Mutating a nanobody against a RelE/ParE family toxin

The target, a type II toxin-antitoxin system RelE/ParE family toxin from Sphingomonadales: MLGLRWEADALLQFELLIQFVRDRDERAAEALARRIGDGAERIRHFPESGRPGRVDGTRELIVHPNYLVVYQIVPESIDIIRLLHSRQRYP

The starting nanobody: QVQLVESGGALVQPGGSLRLSCAASGFTSSLKVLRWYRQAPGKEREWVAGMYVLVGAISYEDSVKGRFTISRDDARNTVYLQMNSLKPEDTAVYYCNVKDKGDYWGQGTQVTVSS

Here is the predicted structure of the unmutated complex.
Amino acid sequence: MLGLRWEADALLQFELLIQFVRDRDERAAEALARRIGDGAERIRHFPESGRPGRVDGTRELIVHPNYLVVYQIVPESIDIIRLLHSRQRYP
Amino acid sequence: QVQLVESGGALVQPGGSLRLSCAASGFTSSLKVLRWYRQAPGKEREWVAGMYVLVGAISYEDSVKGRFTISRDDARNTVYLQMNSLKPEDTAVYYCNVKDKGDYWGQGTQVTVSS
Repeated sequence: MLGLRWEADALLQFELLIQFVRDRDERAAEALARRIGDGAERIRHFPESGRPGRVDGTRELIVHPNYLVVYQIVPESIDIIRLLHSRQRYP
Repeated sequence: QVQLVESGGALVQPGGSLRLSCAASGFTSSLKVLRWYRQAPGKEREWVAGMYVLVGAISYEDSVKGRFTISRDDARNTVYLQMNSLKPEDTAVYYCNVKDKGDYWGQGTQVTVSS
């Protein structure tokens, strides 16, 4: 089973999102963090479950109605490279 | 009160290993972020590694990937940084940081990598 890693930018995006929610409702922040974490754990177990990403070589998984992760499968790991609001434009 | 105390810094030769410890007390939140920073002489403090504790999300600065490992032991309220394959450019004071509603810092521990 491949290891799961977060790119620095993705971890920062996660921290900022959760802090934003925490400032308003700590229990909601905990629930959101767990839901996103559960989605990331599903990627670790089932790396092919995400759809092909907008950038070649990446995949996307919707982890919450409003959020998706962009990740990449490399030989020894799965790298989460972005956490985005579902309406956020990218690349 | 939240308190952080680092230990484990030493003088080692290139290629050596060290494990830094950060004894942390007073934290009760599941939403905390554990981090290691370092500051070399004459340089700005730079982020090295981080962990979002609740879900175990971990990230590393590029120059330490594959060499350093952040971890924790909840039973001992301790954060670790295992540093392998040390290089002279890793020489710095290493700081433990915890972000929980507040932002808390230890006093630092000196790591010196030299022949």

The site is mostly helical, with hydrophobic target residues L11, F14 and I18, charged E15, R22 and E30, and a strand bearing W6. The binder begins with salt bridges from its R35 to target E15 and from its D100 to target R22, while its CDR2 lies against target W6 and F14. Numbering is sequential along each chain and follows no antibody scheme. All structures and binding outcomes here are computed, and none is measured. Each mutant is compared with the parent sequence, the best design so far.

Mutant 1. Q: What do R35→Y in CDR1 and K101→Y in CDR3 do?
A: Computed binding goes down sharply. In the parent, binder R35 pairs with target E15 and binder K101 rests against target R22, but the mutant cannot be placed reliably. Losing the salt bridge is a plausible cause, though the two mutations are not separated.

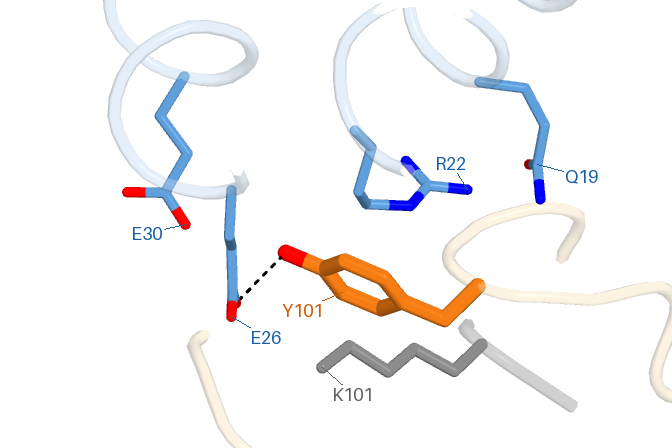
K101→Y near target Q19, R22, E26 and E30, with the old side chain gray, the new one orange and target residues blue. Only one of the repeated predictions is pictured each time, with dashes for its possible hydrogen bonds; the discussion ignores those that don't recur across predictions.

Mutant 2. Q: How does L31→F in CDR1 fare with Y52→L in CDR2?
A: Predicted affinity rises, and this becomes the parent sequence. Binder F31 keeps leucine's contacts with target R22 and E30 and also reaches I18, E26 and A29. Binder L52 stays on target F14 and E15 while exchanging I18 for L11. Broader packing may explain the gain, but neither mutation can be credited alone.

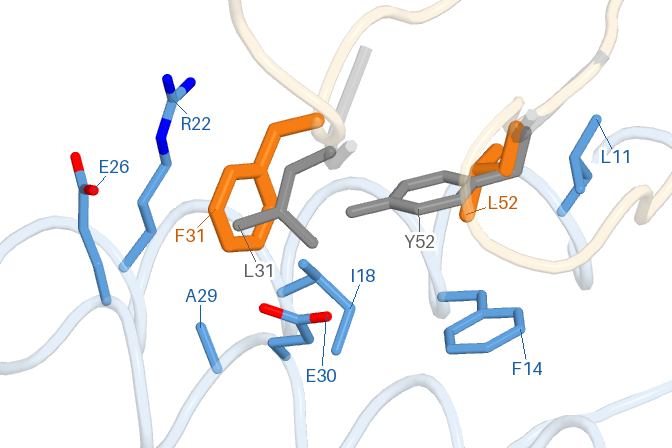
L31→F and Y52→L with target L11, F14, I18, R22, E26, A29 and E30.

Mutant 3. Q: What follows from K32→S in CDR1?
A: The mutation is predicted to boost binding and joins the parent sequence. Neither lysine nor serine touches the target consistently here, so the contacts do not explain the gain.

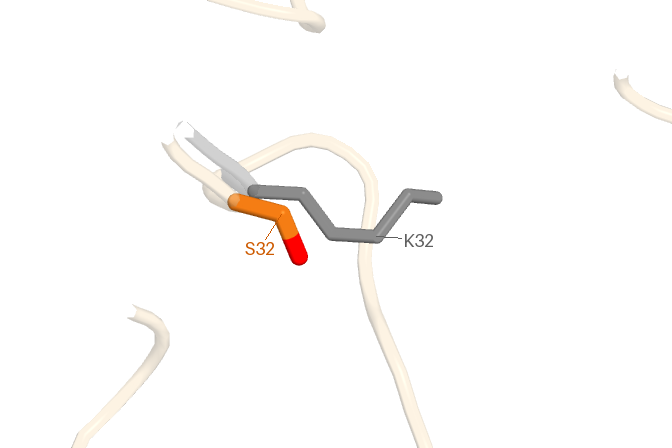
K32→S, with no target residue near enough to draw.

Mutant 4. Q: What about G50→P and L52→T in CDR2, plus K101→S?
A: Predicted affinity falls steeply, and no dependable binding mode remains. In the parent, binder G50 grazes target L11, binder L52 covers target L11, F14 and E15, and binder K101 lies against the like-charged target R22. Proline may distort the backbone, and threonine offers less hydrophobic surface.

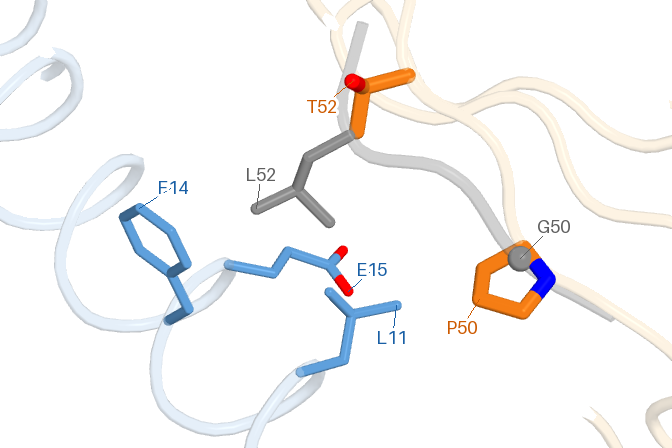
L52→T and G50→P overlaid on the parent's pose, with target L11, F14 and E15.

Mutant 5. Q: How does A57→F in CDR2 compare?
A: It is far inferior by the score. The ring keeps alanine's contacts with target W6 and F14 and adds G37, but binder I58 loses its backbone hydrogen bond to target W6, and binder L52 leaves target E15. Binder K65 also approaches the like-charged target R5. The extra bulk probably pries the backbones apart.

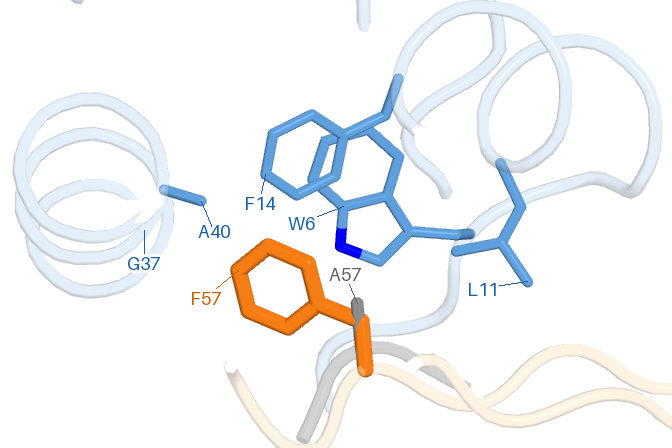
A57→F among target W6, L11, F14, G37 and A40.

Mutant 6. Q: What is the effect of V55→A in CDR2?
A: Computed binding goes down. Valine touches target F14 and A33, whereas alanine reaches only F14. Binder V33 replaces binder L52 against target L11, and binder K101 stops packing against target R22. A methyl group seems too small to fill this hydrophobic spot.

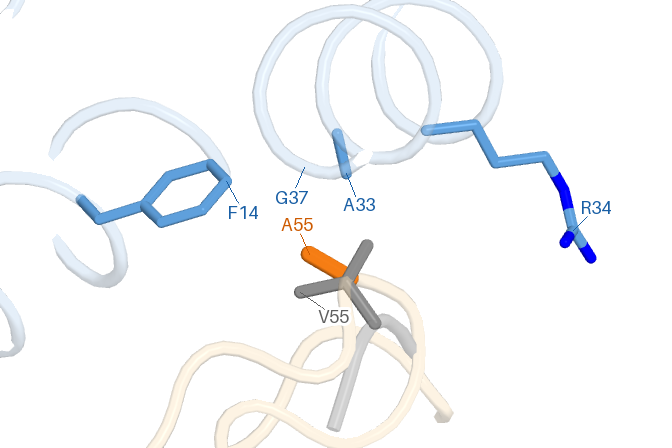
V55→A beside target F14, A33, R34 and G37.

Mutant 7. Q: What happens with R35→L alone?
A: It is predicted to diminish binding greatly, and the complex becomes uncertain. Leucine cannot replace arginine's salt bridge to target E15. Since nothing else changes, this isolates position 35 and suggests that its positive charge matters.

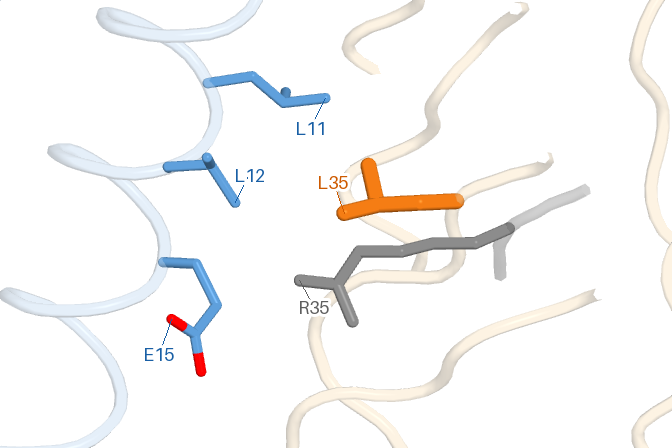
R35→L near target L11, L12 and E15.

Mutant 8. Q: And R35→N together with K101→Y?
A: Predicted affinity falls. Binder N35 loses the bridge to target E15, while binder Y101 lies against target R22 without lysine's charge repulsion. Binder L52 leaves target L11 and E15, but binder V55 gains target R34 and G37, and binder Y60 meets target R5. The loss is milder than with R35→L, which could reflect either mutation.

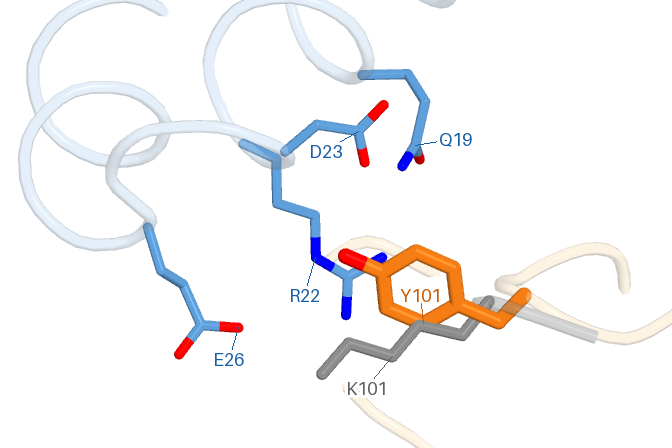
K101→Y beside target Q19, R22, D23 and E26.

Mutant 9. Q: What comes of S29→N in CDR1, with R35→K and V55→I?
A: Computed binding is about level, so the parent sequence stays. Binder N29 still hydrogen-bonds to target R22, binder K35 keeps the bridge to target E15 and touches L12, and binder I55 adds target R34. Elsewhere, CDR1 gains hydrogen bonds while binder L52 and A57 lose some packing. Lysine's apparent adequacy supports the idea that position 35 supplies charge.

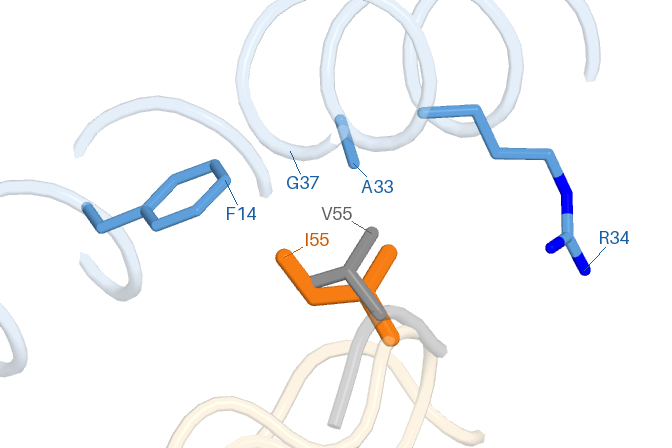
V55→I with target F14, A33, R34 and G37.

Mutant 10. Q: How does F31→L fare with L54→I and S59→G in CDR2?
A: Predicted affinity hardly moves, and the mutations are not kept. Binder L31 loses target I18, while binder I54 retains target E30, A33 and R34. Binder G59 gives up serine's hydrogen bonds to the backbone of target W6 and A8. The contacts do not explain why these losses cost so little, but neither the ring at 31 nor the hydroxyl at 59 appears essential here.

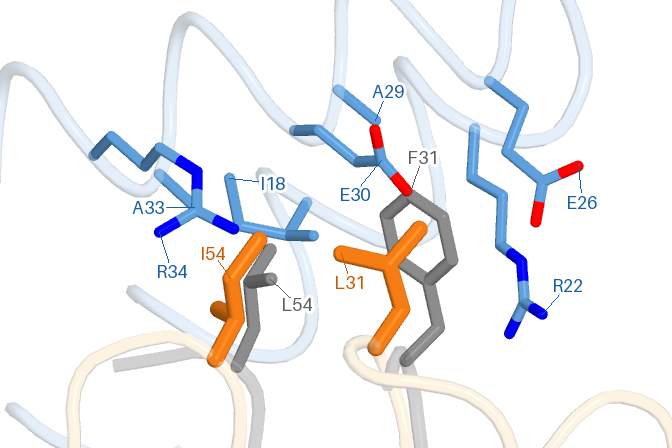
F31→L and L54→I with target I18, R22, E26, A29, E30, A33 and R34.

Mutant 11. Q: What do L52→P and I58→P in CDR2 do?
A: Computed binding goes down heavily, leaving no trustworthy pose. In the parent, binder L52 sits on target L11, F14 and E15, and binder I58 pairs backbone to backbone with target W6. Proline lacks an amide hydrogen and restricts the backbone, so it could disrupt both the pairing and the loop's shape.

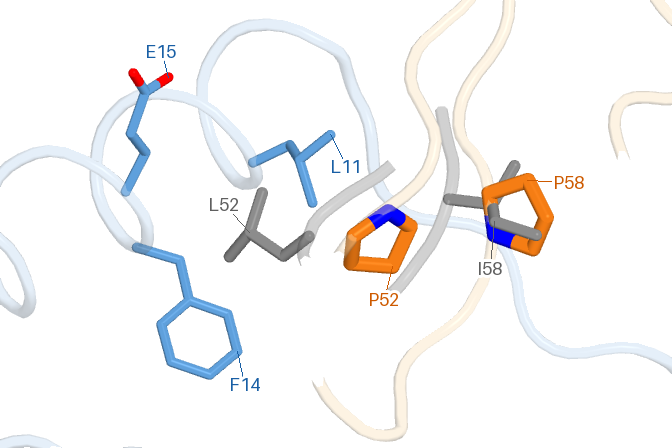
L52→P and I58→P overlaid on the parent's pose, with target L11, F14 and E15.

Mutant 12. Q: What about S59→L with K99→W in CDR3?
A: This mutant is far inferior by the score and has no reliable placement. The parent's S59 fits against target W6 and L11 and bonds to the target backbone, while its K99 only brushes target E15. Since glycine is tolerated at 59 in mutant 10, crowding by either larger residue seems a likelier cause than the missing hydroxyl.

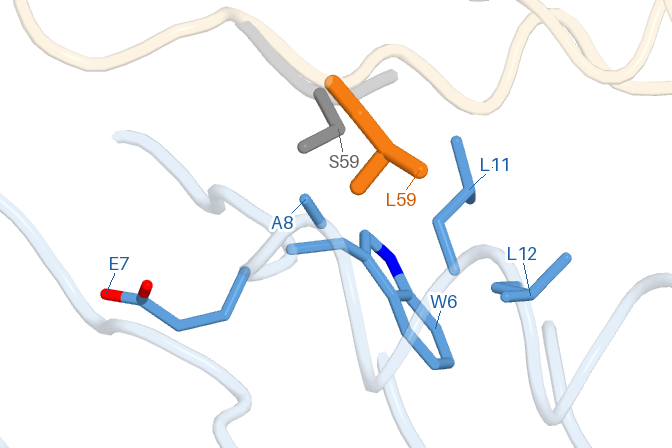
S59→L overlaid on the parent's pose, with target W6, E7, A8, L11 and L12.

Mutant 13. Q: How do L52→Y, K99→N and K101→D work out?
A: Predicted affinity falls a long way, and the pose is unresolved. Aspartate at binder 101 might be expected to suit nearby target R22 better than lysine, and the starting design accommodates Y52 against target F14, E15 and I18. With binder K99 only skimming target E15, the old contacts offer no clear explanation.

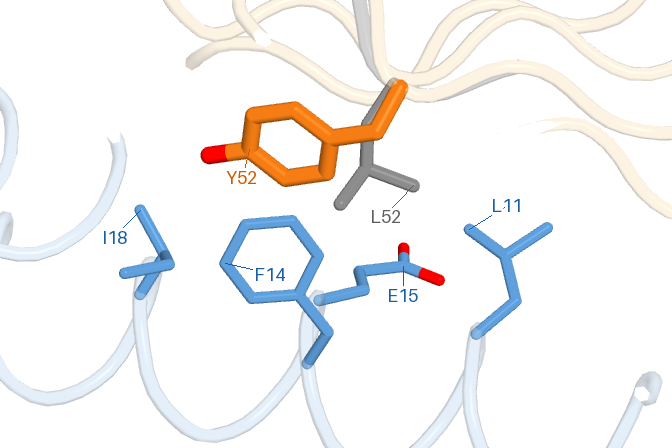
L52→Y near target L11, F14, E15 and I18.

Mutant 14. Q: What follows from S30→R in CDR1, with L52→M and I58→T?
A: Computed binding goes up, making this the parent sequence. Binder S30 has no stable contact, whereas R30 forms salt bridges with target E26 and E30. Binder M52 keeps target F14 and trades L11 and E15 for I18, and binder T58 preserves the backbone bond to target W6. Binder S32 and the V33 backbone gain hydrogen bonds to target Q19 and E15 respectively, although binder S29 releases target R22. The new charge pairing is a likely contributor, but it is not tested alone.

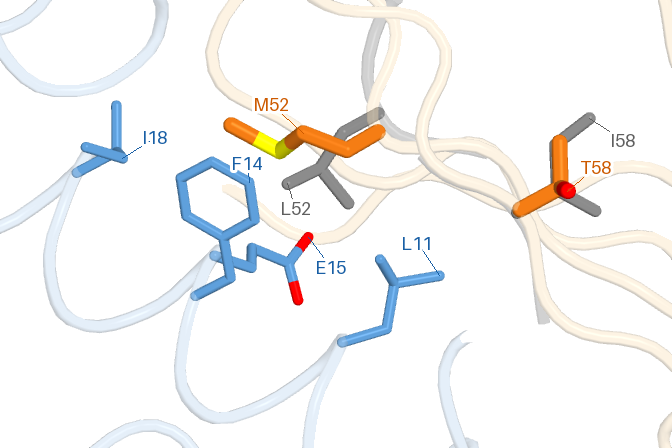
L52→M and I58→T with target L11, F14, E15 and I18.

Mutant 15. Q: What happens with V33→F in CDR1 and D100→Q in CDR3?
A: The pair is predicted to diminish binding severely. Binder F33 gains target F14 but loses the backbone hydrogen bond to target E15, and neutral binder Q100 cannot keep the salt bridge to target R22. CDR1 also loses its bonds to target Q19 and its bridge to target E26. Lost charge, a bulky ring displacing the loop, or both may be responsible.

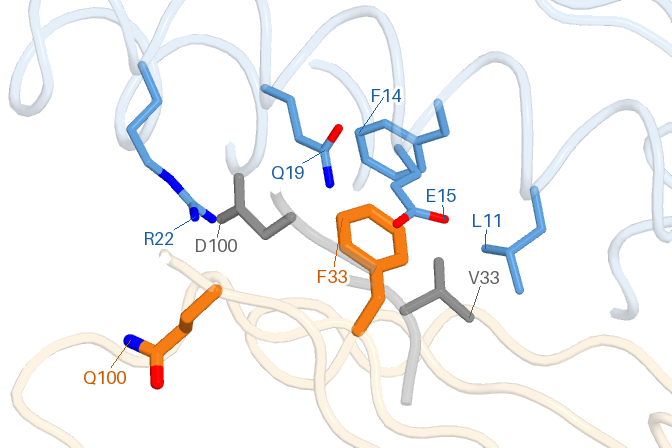
V33→F and D100→Q with target L11, F14, E15, Q19 and R22.

Mutant 16. Q: How does the combination R35→T, L54→F and V55→L compare?
A: It is far inferior by the score, and the binder shifts on the target. Binder T35 scarcely reaches target E15, binder F54 moves from target E30 to F14, A33 and G37, and binder L55 touches only target G37. Binder R30 loses its salt bridges too. The new packing apparently cannot compensate for the lost charge pairs.

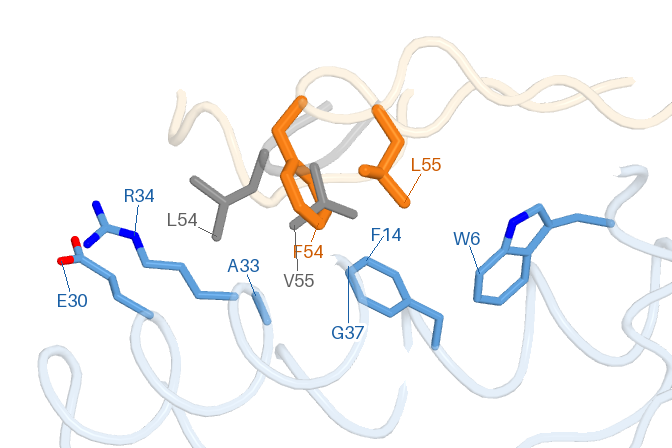
L54→F and V55→L among target W6, F14, E30, A33, R34 and G37.

The best design overall is mutant 14: QVQLVESGGALVQPGGSLRLSCAASGFTSRFSVLRWYRQAPGKEREWVAGMMVLVGATSYEDSVKGRFTISRDDARNTVYLQMNSLKPEDTAVYYCNVKDKGDYWGQGTQVTVSS

It carries S30→R, L31→F, K32→S, Y52→M and I58→T relative to the start. Its predicted affinity is far higher, and its interface is modelled with confidence.

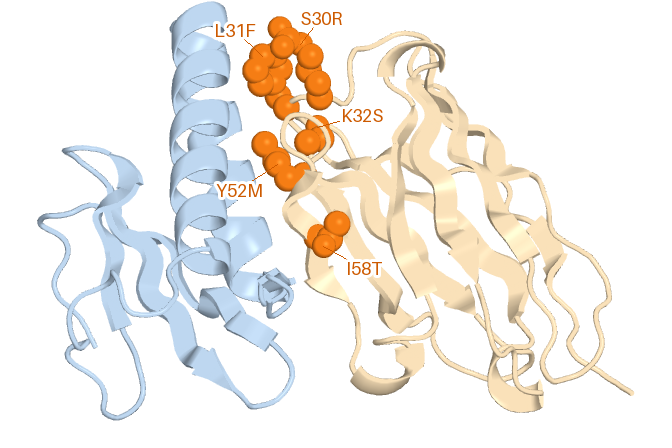
The final complex, with the target pale blue, the binder pale orange and side chains that differ from the start as orange spheres.

For this target, the predictions favor hydrophobic packing bordered by complementary charges. The clearest preference is a positive side chain at binder 35, arginine or apparently lysine, facing target E15. Binder R30 opposite target E26 and E30, and binder D100 opposite target R22, also look favorable, though that evidence comes from combined mutations.

The favored packing uses phenylalanine or leucine at binder 31, methionine or leucine at 52, and valine or isoleucine at 55, the latter two positions meeting target F14. Serine is preferred to lysine at binder 32. Binder 58 can be isoleucine or threonine, with its backbone paired to target W6 and a small alanine beside it at 57. The predictions disfavor a neutral residue at binder 35, a large ring at 57 and alanine at 55. With less certainty, they also discourage prolines in CDR2 and added bulk at binder 33 or 59.